Substitutions in an antibody Fv modelled against ribosomal protein uL24

The target is the bacterial large ribosomal subunit protein uL24.

Target sequence: MKVHKGDTVLVISGKDKGAKGKVLQAYPDRNRVLVEGVNRIKKHTAISTTQRGARSGGIVTQEAPIHVSNVMVVDSDGKPTRIGYRVDEETGKRVRISKRNGKDI

Starting Fv, with each chain numbered sequentially: VH: EVQLVQSGAEVKKPGDSLKISCKGSGYIFTLLAIGWVRQKPGKGLEWMGIINPSNGNTRYSPSSLGQVSISVDKSISTAYLQWSSLKASDTAMYYCARFDDDDDEDYFDDFFDYWGQGTLVTVSS VL: QSVLTQPPSVSAAPGQKVTISCSGSNSKYGKFSVSWYQQLPETAPKLLIYENKIQASGIPDRFSGSKSGTSATLGITGLQTGDEADYYCGTRGLVRLTFVFGTGTKVTVL

The two are predicted to dock like this:
Amino acid sequence: MKVHKGDTVLVISGKDKGAKGKVLQAYPDRNRVLVEGVNRIKKHTAISTTQRGARSGGIVTQEAPIHVSNVMVVDSDGKPTRIGYRVDEETGKRVRISKRNGKDI
Amino acid sequence: EVQLVQSGAEVKKPGDSLKISCKGSGYIFTLLAIGWVRQKPGKGLEWMGIINPSNGNTRYSPSSLGQVSISVDKSISTAYLQWSSLKASDTAMYYCARFDDDDDEDYFDDFFDYWGQGTLVTVSS
Amino acid sequence: QSVLTQPPSVSAAPGQKVTISCSGSNSKYGKFSVSWYQQLPETAPKLLIYENKIQASGIPDRFSGSKSGTSATLGITGLQTGDEADYYCGTRGLVRLTFVFGTGTKVTVL
């Protein structure tokens, strides 16, 4: 999956089209990502005590995963881009680059 | 602004050689491929070939292989389509287009995003 | 072997919806994304849709794409006289740096 945890992405389709956010979690086996501030839903959760002693639970709003086809990675210029690759001479591994500006992601 | 600007219309005779050009601007020329697409009079679009400007890797359609040559000059951001000996059946509109080649083994999201204006080639005796 | 079949023509009145199908028989077509191109009379083709459903820059939402298995569909709502054109689907071929266009569909606005 081309989209990684820690990437900034732009939502390009669906109800949150136009939103930018950081990828909080990637799910490569399902081609989904959890994006900060995107696809927030109401969820019924059990009431529990956190490690800091606060009560949590009931009806909460939280992000739900979205399909990667709904996002584009944002490059170092803050613009959405498709992903290309270069080979890192030191490691021999492929490194993601922006097809828009030629720089690493 | 991304632009692909093609050379002007050509009127030729069978057996003539021809080289037409496609100059890209507004993007990093070596980061995306260039393809050539033919449209014979009254017919649909037919892919002819695609070249990767960074390394010169080229693929041709079965109908174009051995019939035309595709090349690039990276120093002037220009792709070429070339015939050594034109035939009357080469009469067509020829488009260049920028090709976004997706290197994902799981899903292939390849497409032509920007197109040149076309070069009309007429081959008649 | 990679064949993308489209209806030769479709037509509707202004304001109506048309759909254009694009069907392939390629054994690997399930992972191939479809793009859609508009060719207005006497002009170069223009990208409308890529990655099955994403509008290209400047393309209004009334142009929509979808894909189910090996069949893709372009939808045009609010049909306008300026939409009268030829429409092509396309996919990557079996190997990198190859491509296949659909047979083309003429849209007529009645």

All structures and binding outcomes described here are computational estimates, and none has been measured.

The first mutant carries heavy D to N at position 100, Y to R at 107 and F to M at 111, and is likely a far poorer binder than the starting design, which serves as the reference. In the reference, heavy D100 of CDR-H3 forms salt bridges with target R82 and K99, heavy F111 packs against R82, and heavy Y107 grazes target N31. The mutant has no reliable pose, but removing an acid and adding a base plausibly suits this positively charged surface poorly.

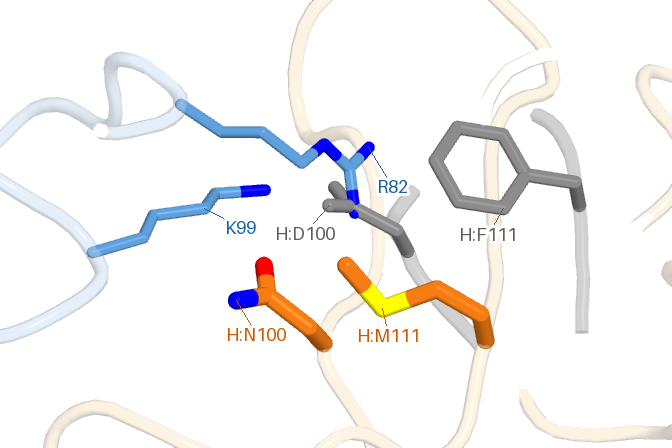
Heavy D100N and F111M near target R82 and K99, with old side chains gray, new ones orange and target residues blue. The close-ups each come from a single predicted structure, whose polar contacts are dashed; a bond that most other predictions lack is treated as absent in the text.

After heavy L to F at position 31, D to G at 103 and D to E at 109, predicted binding deteriorates sharply. In the reference, heavy L31 of CDR-H1 rests on target K99, D103 pairs with target R94, and D109 makes a backbone hydrogen bond to target R82. Glycine cannot keep the salt bridge and phenylalanine may crowd K99, although no dependable pose confirms either effect.

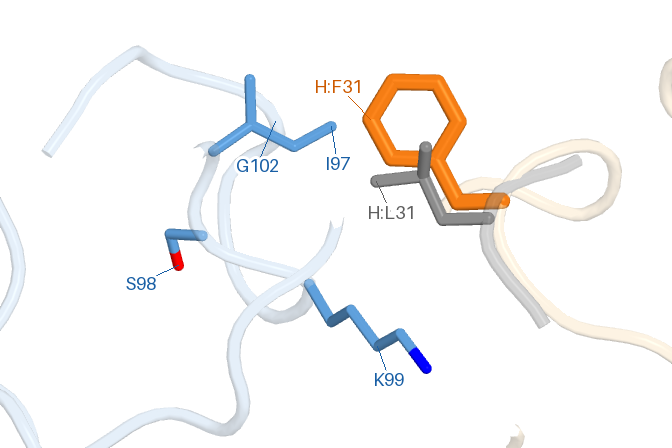
Heavy L31F, overlaid on the reference pose, near target I97, S98, K99 and G102.

The mutant with heavy D to T at position 109, heavy F to E at 111 and light E to Y at 51 is predicted to bind much worse. All three original residues contact target R82, light E51 of CDR-L2 through a salt bridge. The new placement is uncertain, and disturbing several partners of one arginine together may be the cause.

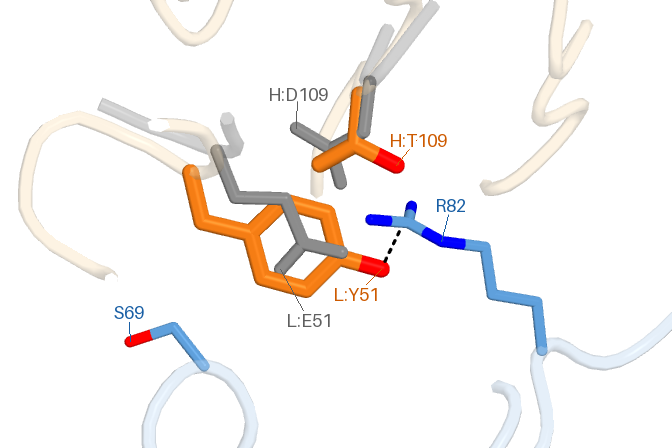
Light E51Y and heavy D109T near target S69 and R82.

With heavy L to I at position 32, D to G at 103, D to E at 109 and F to Y at 111, the modelled interface binds far worse. Heavy L32 only brushes target K99, so its replacement seems to risk little. The other substitutions remove the acid facing target R94 and alter the surroundings of R82. No pose is well defined, and the pair D103G and D109E, shared with the second mutant, is a reasonable suspect.

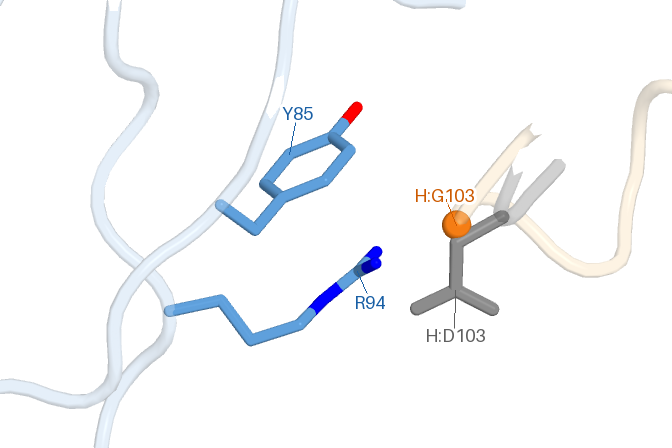
Heavy D103G near target Y85 and R94.

Against the reference, heavy D to E at position 100, heavy D to L at 101 and light E to L at 51 greatly lower predicted affinity. Glutamate keeps the charge at 100 but may overreach target R82 and K99. The leucines remove an acid whose backbone bonds to K99 and another that pairs with R82. The model cannot place this mutant with confidence.

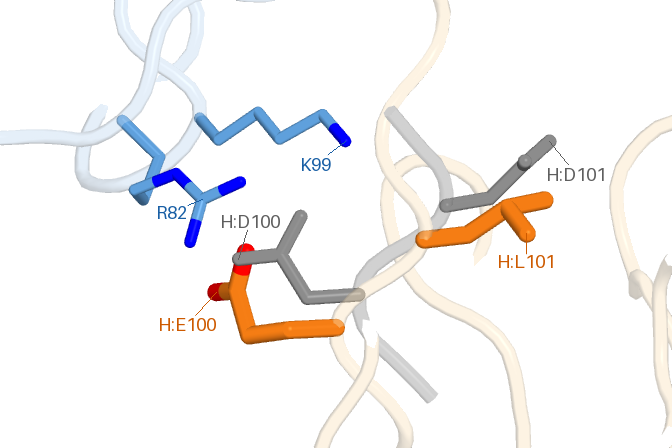
Heavy D100E and D101L near target R82 and K99.

Heavy L to I at position 31 and D to F at 100 are expected to render the Fv much less potent at binding. Phenylalanine cannot form the salt bridges to target R82 and K99, and the branching of isoleucine may fit K99 less well. Without a settled pose, both explanations remain inferences.

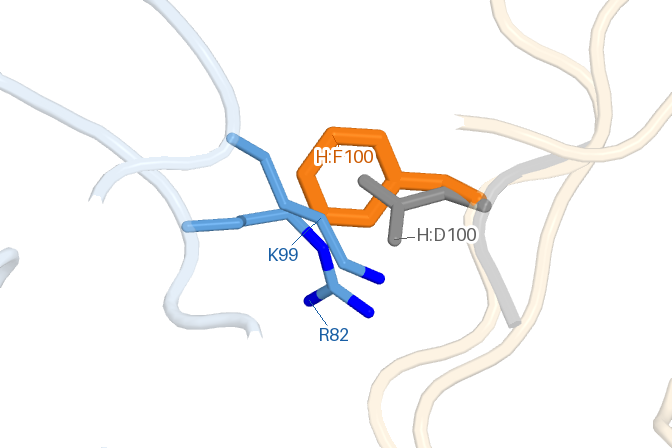
Heavy D100F, overlaid on the reference pose, near target R82 and K99.

Heavy L to F at position 32, heavy D to E at 104 and light R to K at 96 give what is likely a better binder than the reference. Heavy F32 packs against target K99 and heavy E104 against target K2, where their predecessors made only glancing contact. The larger side chains apparently reach the hydrocarbon stems of these lysines. Light position 96 has no persistent contact with either residue in place. Elsewhere, heavy L31 gains packing with target I97, and light E51 with target S69. This mutant becomes the reference.

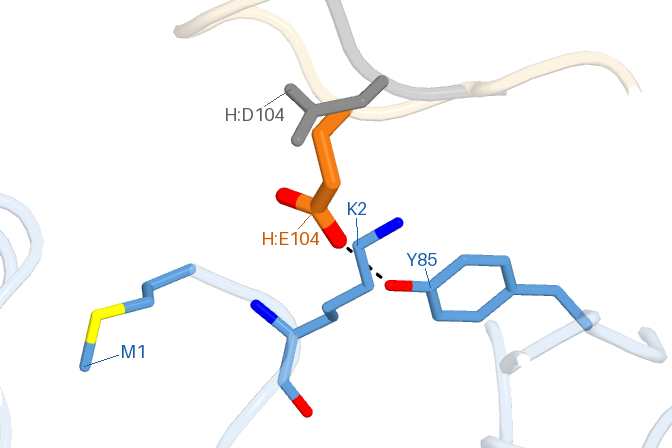
Heavy D104E near target M1, K2 and Y85.

Computed binding deteriorates after heavy D to N at position 100 and D to E at 109. N100 loses both salt bridges and scarcely reaches target R82. E109 keeps the salt bridge that D109 makes to R82 in this reference and adds one to target K2, but gives up the backbone hydrogen bond. Heavy Y107 now packs on target N31, and light E51 trades S69 for R82. These new contacts seem not to make up for the losses around R82 and K99.

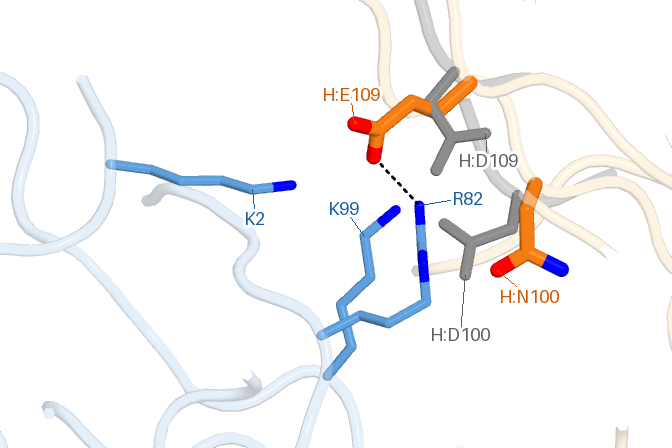
Heavy D100N and D109E near target K2, R82 and K99.

The mutant with heavy N to V at position 57 and light Y to R at 50 is predicted to bind better. Heavy position 57, in CDR-H2, makes no lasting target contact before or after. Light Y50, a framework residue, lightly touches target I12, M72 and R82, whereas R50 sits near R82, where like charges would ordinarily repel. The contacts do not explain the gain. Both substitutions pass into the new reference.

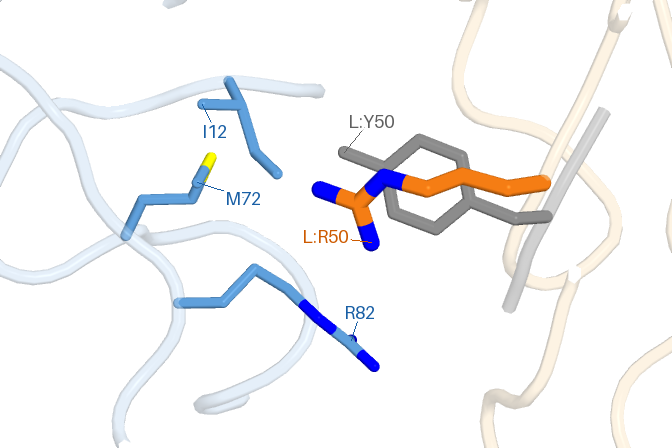
Light Y50R near target I12, M72 and R82.

With heavy D to H at position 101, heavy E to D at 104, light Y to F at 29 and light L to G at 97, the modelled interface binds worse. Heavy E104 packs on target K2 and hydrogen-bonds to Y85, while the shorter D104 merely skims these residues and R94. The salt bridges from heavy D103 to R94 and heavy D109 to R82 also disappear. Heavy H101 gains a backbone bond to K99 and light E51 a salt bridge to R82, apparently without compensating. Neither substituted light position contacts the target steadily. The result is consistent with a need for reach at 104.

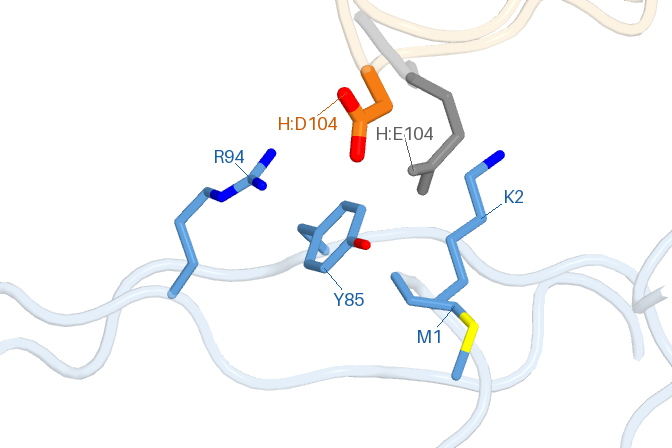
Heavy E104D near target M1, K2, Y85 and R94.

Relative to the reference, heavy L to F at position 31, heavy D to P at 100 and light I to S at 54 sharply lower expected affinity. Proline removes the acid between target R82 and K99 and constrains the loop, while serine offers little to replace the hydrophobic contact of light I54 with target I12. Phenylalanine may also fit I97 and K99 poorly. No trustworthy pose emerges to separate these effects.

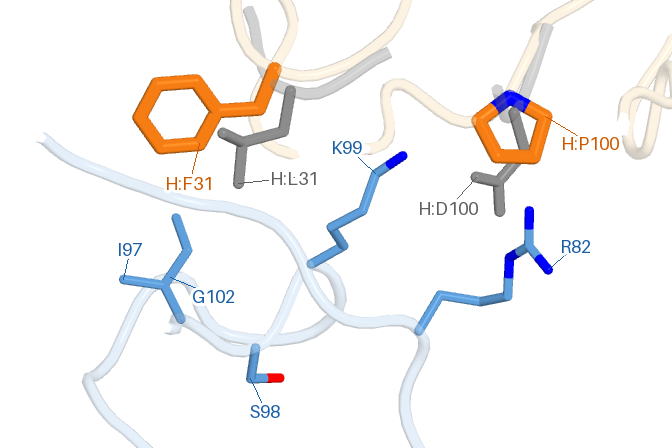
Heavy L31F and D100P, overlaid on the reference pose, near target R82, I97, S98, K99 and G102.

Heavy A to G at position 33, heavy F to P at 108, light F to L at 32 and light E to S at 51 render the Fv more potent in predicted binding. None of the new residues holds a steady contact, and light position 51 loses its packing with target S69. However, heavy D100, D101 and D102 gain backbone hydrogen bonds to target R82, K99 and K2, respectively. The benefit may therefore be indirect, with glycine and proline perhaps helping CDR-H3 settle against the target. All four substitutions are carried forward.

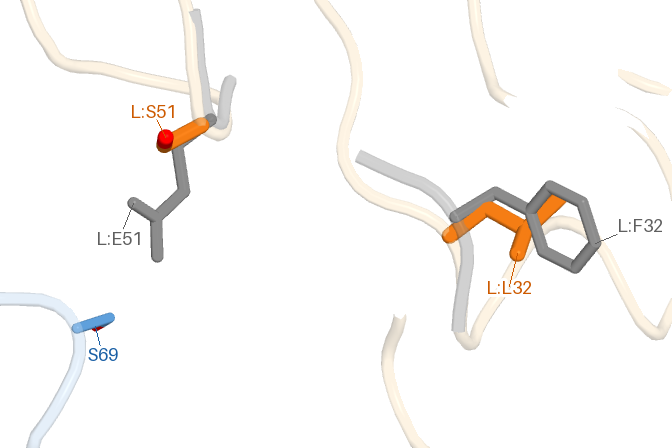
Light E51S and F32L near target S69.

Heavy L to A at position 31 and D to N at 109 yield what is likely a far poorer binder than the reference. Alanine is probably too small to reproduce the packing of L31 on target I97 and K99, and asparagine cannot keep the salt bridge to target R82. The mutant's pose is unresolved.

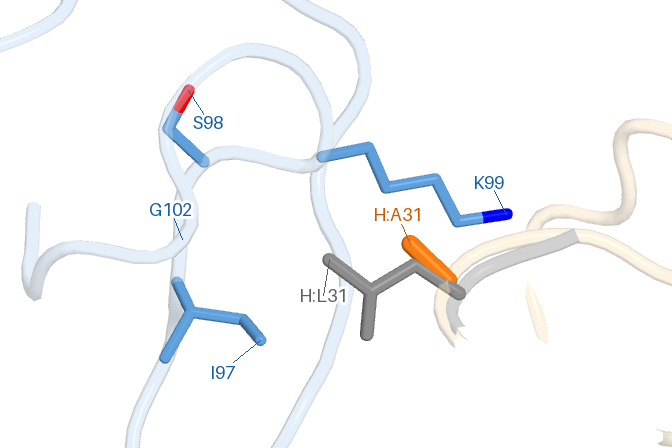
Heavy L31A near target I97, S98, K99 and G102.

After heavy D to N at positions 100 and 101, D to L at 102 and D to Q at 103, predicted binding deteriorates severely. These aspartates engage target K2, R82, R94 and K99 through salt bridges and backbone bonds. Neutralizing them all probably removes much of the attraction to the target, and no convincing pose remains.

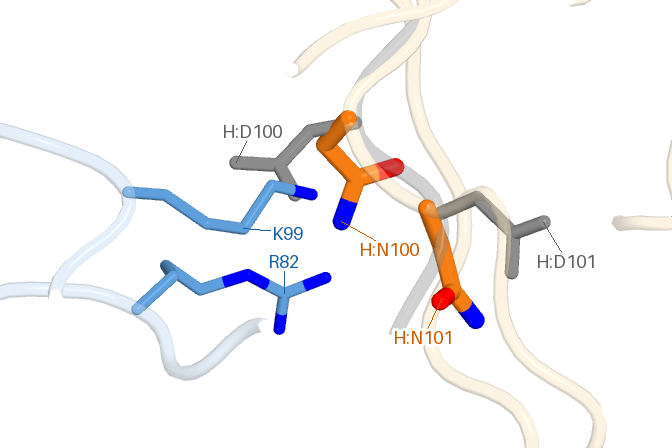
Heavy D100N and D101N, overlaid on the reference pose, near target R82 and K99.

The mutant with heavy D to E at position 101, heavy D to G at 102 and light K to L at 53 is predicted to bind worse. E101 preserves the backbone bond to target K99, but G102 loses the one to K2 and only grazes R82. Heavy D100 also loses its backbone bond to R82, suggesting a loosened loop. Light L53 cannot make the lysine's hydrogen bond to target N70 and just brushes S13.

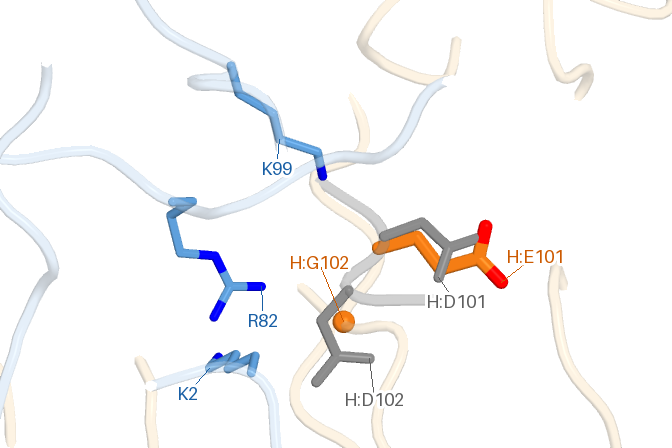
Heavy D101E and D102G near target K2, R82 and K99.

The best design overall is thus the twelfth mutant, with a confidently modelled interface and far better predicted binding than the start. It carries heavy L32F, A33G, N57V, D104E and F108P, and light F32L, Y50R, E51S and R96K.

Final sequence: VH: EVQLVQSGAEVKKPGDSLKISCKGSGYIFTLFGIGWVRQKPGKGLEWMGIINPSNGVTRYSPSSLGQVSISVDKSISTAYLQWSSLKASDTAMYYCARFDDDDEEDYPDDFFDYWGQGTLVTVSS VL: QSVLTQPPSVSAAPGQKVTISCSGSNSKYGKLSVSWYQQLPETAPKLLIRSNKIQASGIPDRFSGSKSGTSATLGITGLQTGDEADYYCGTRGLVKLTFVFGTGTKVTVL

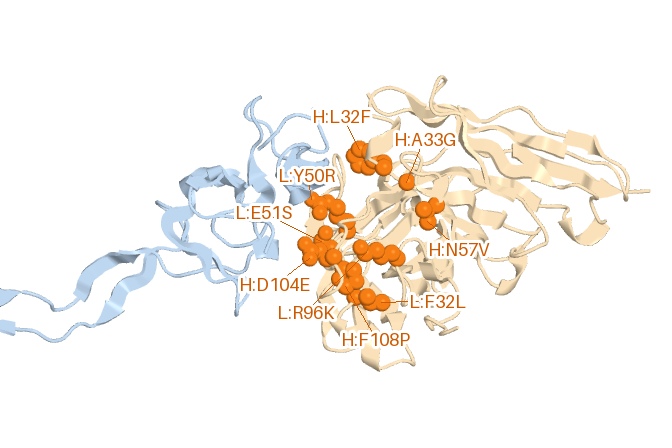
The final complex, with the target pale blue, the Fv pale orange and side chains that differ from the start as orange spheres.

The predictions favor an acidic CDR-H3 facing target K2, R82, R94 and K99. This means aspartate at heavy 100 for R82 and K99, at 103 for R94 and at 109 for R82, the longer glutamate at 104 for K2, and a loop shape that lets D101 and D102 make their backbone bonds. They also favor hydrophobic packing around those charges, with heavy L31 on I97 and K99, F32 on K99, F111 on R82 and I28 on N101. Light K53 supplies a hydrogen bond to target N70 and light I54 packs on I12, whereas the acid at light 51 appears dispensable. The changes to avoid, on these predictions, are neutralizing the loop's acids, replacing heavy D100 or D109 even with glutamate, shortening E104, and altering L31 or F111. Every mutant combines several substitutions, so these preferences are inferred from groups and none is established alone.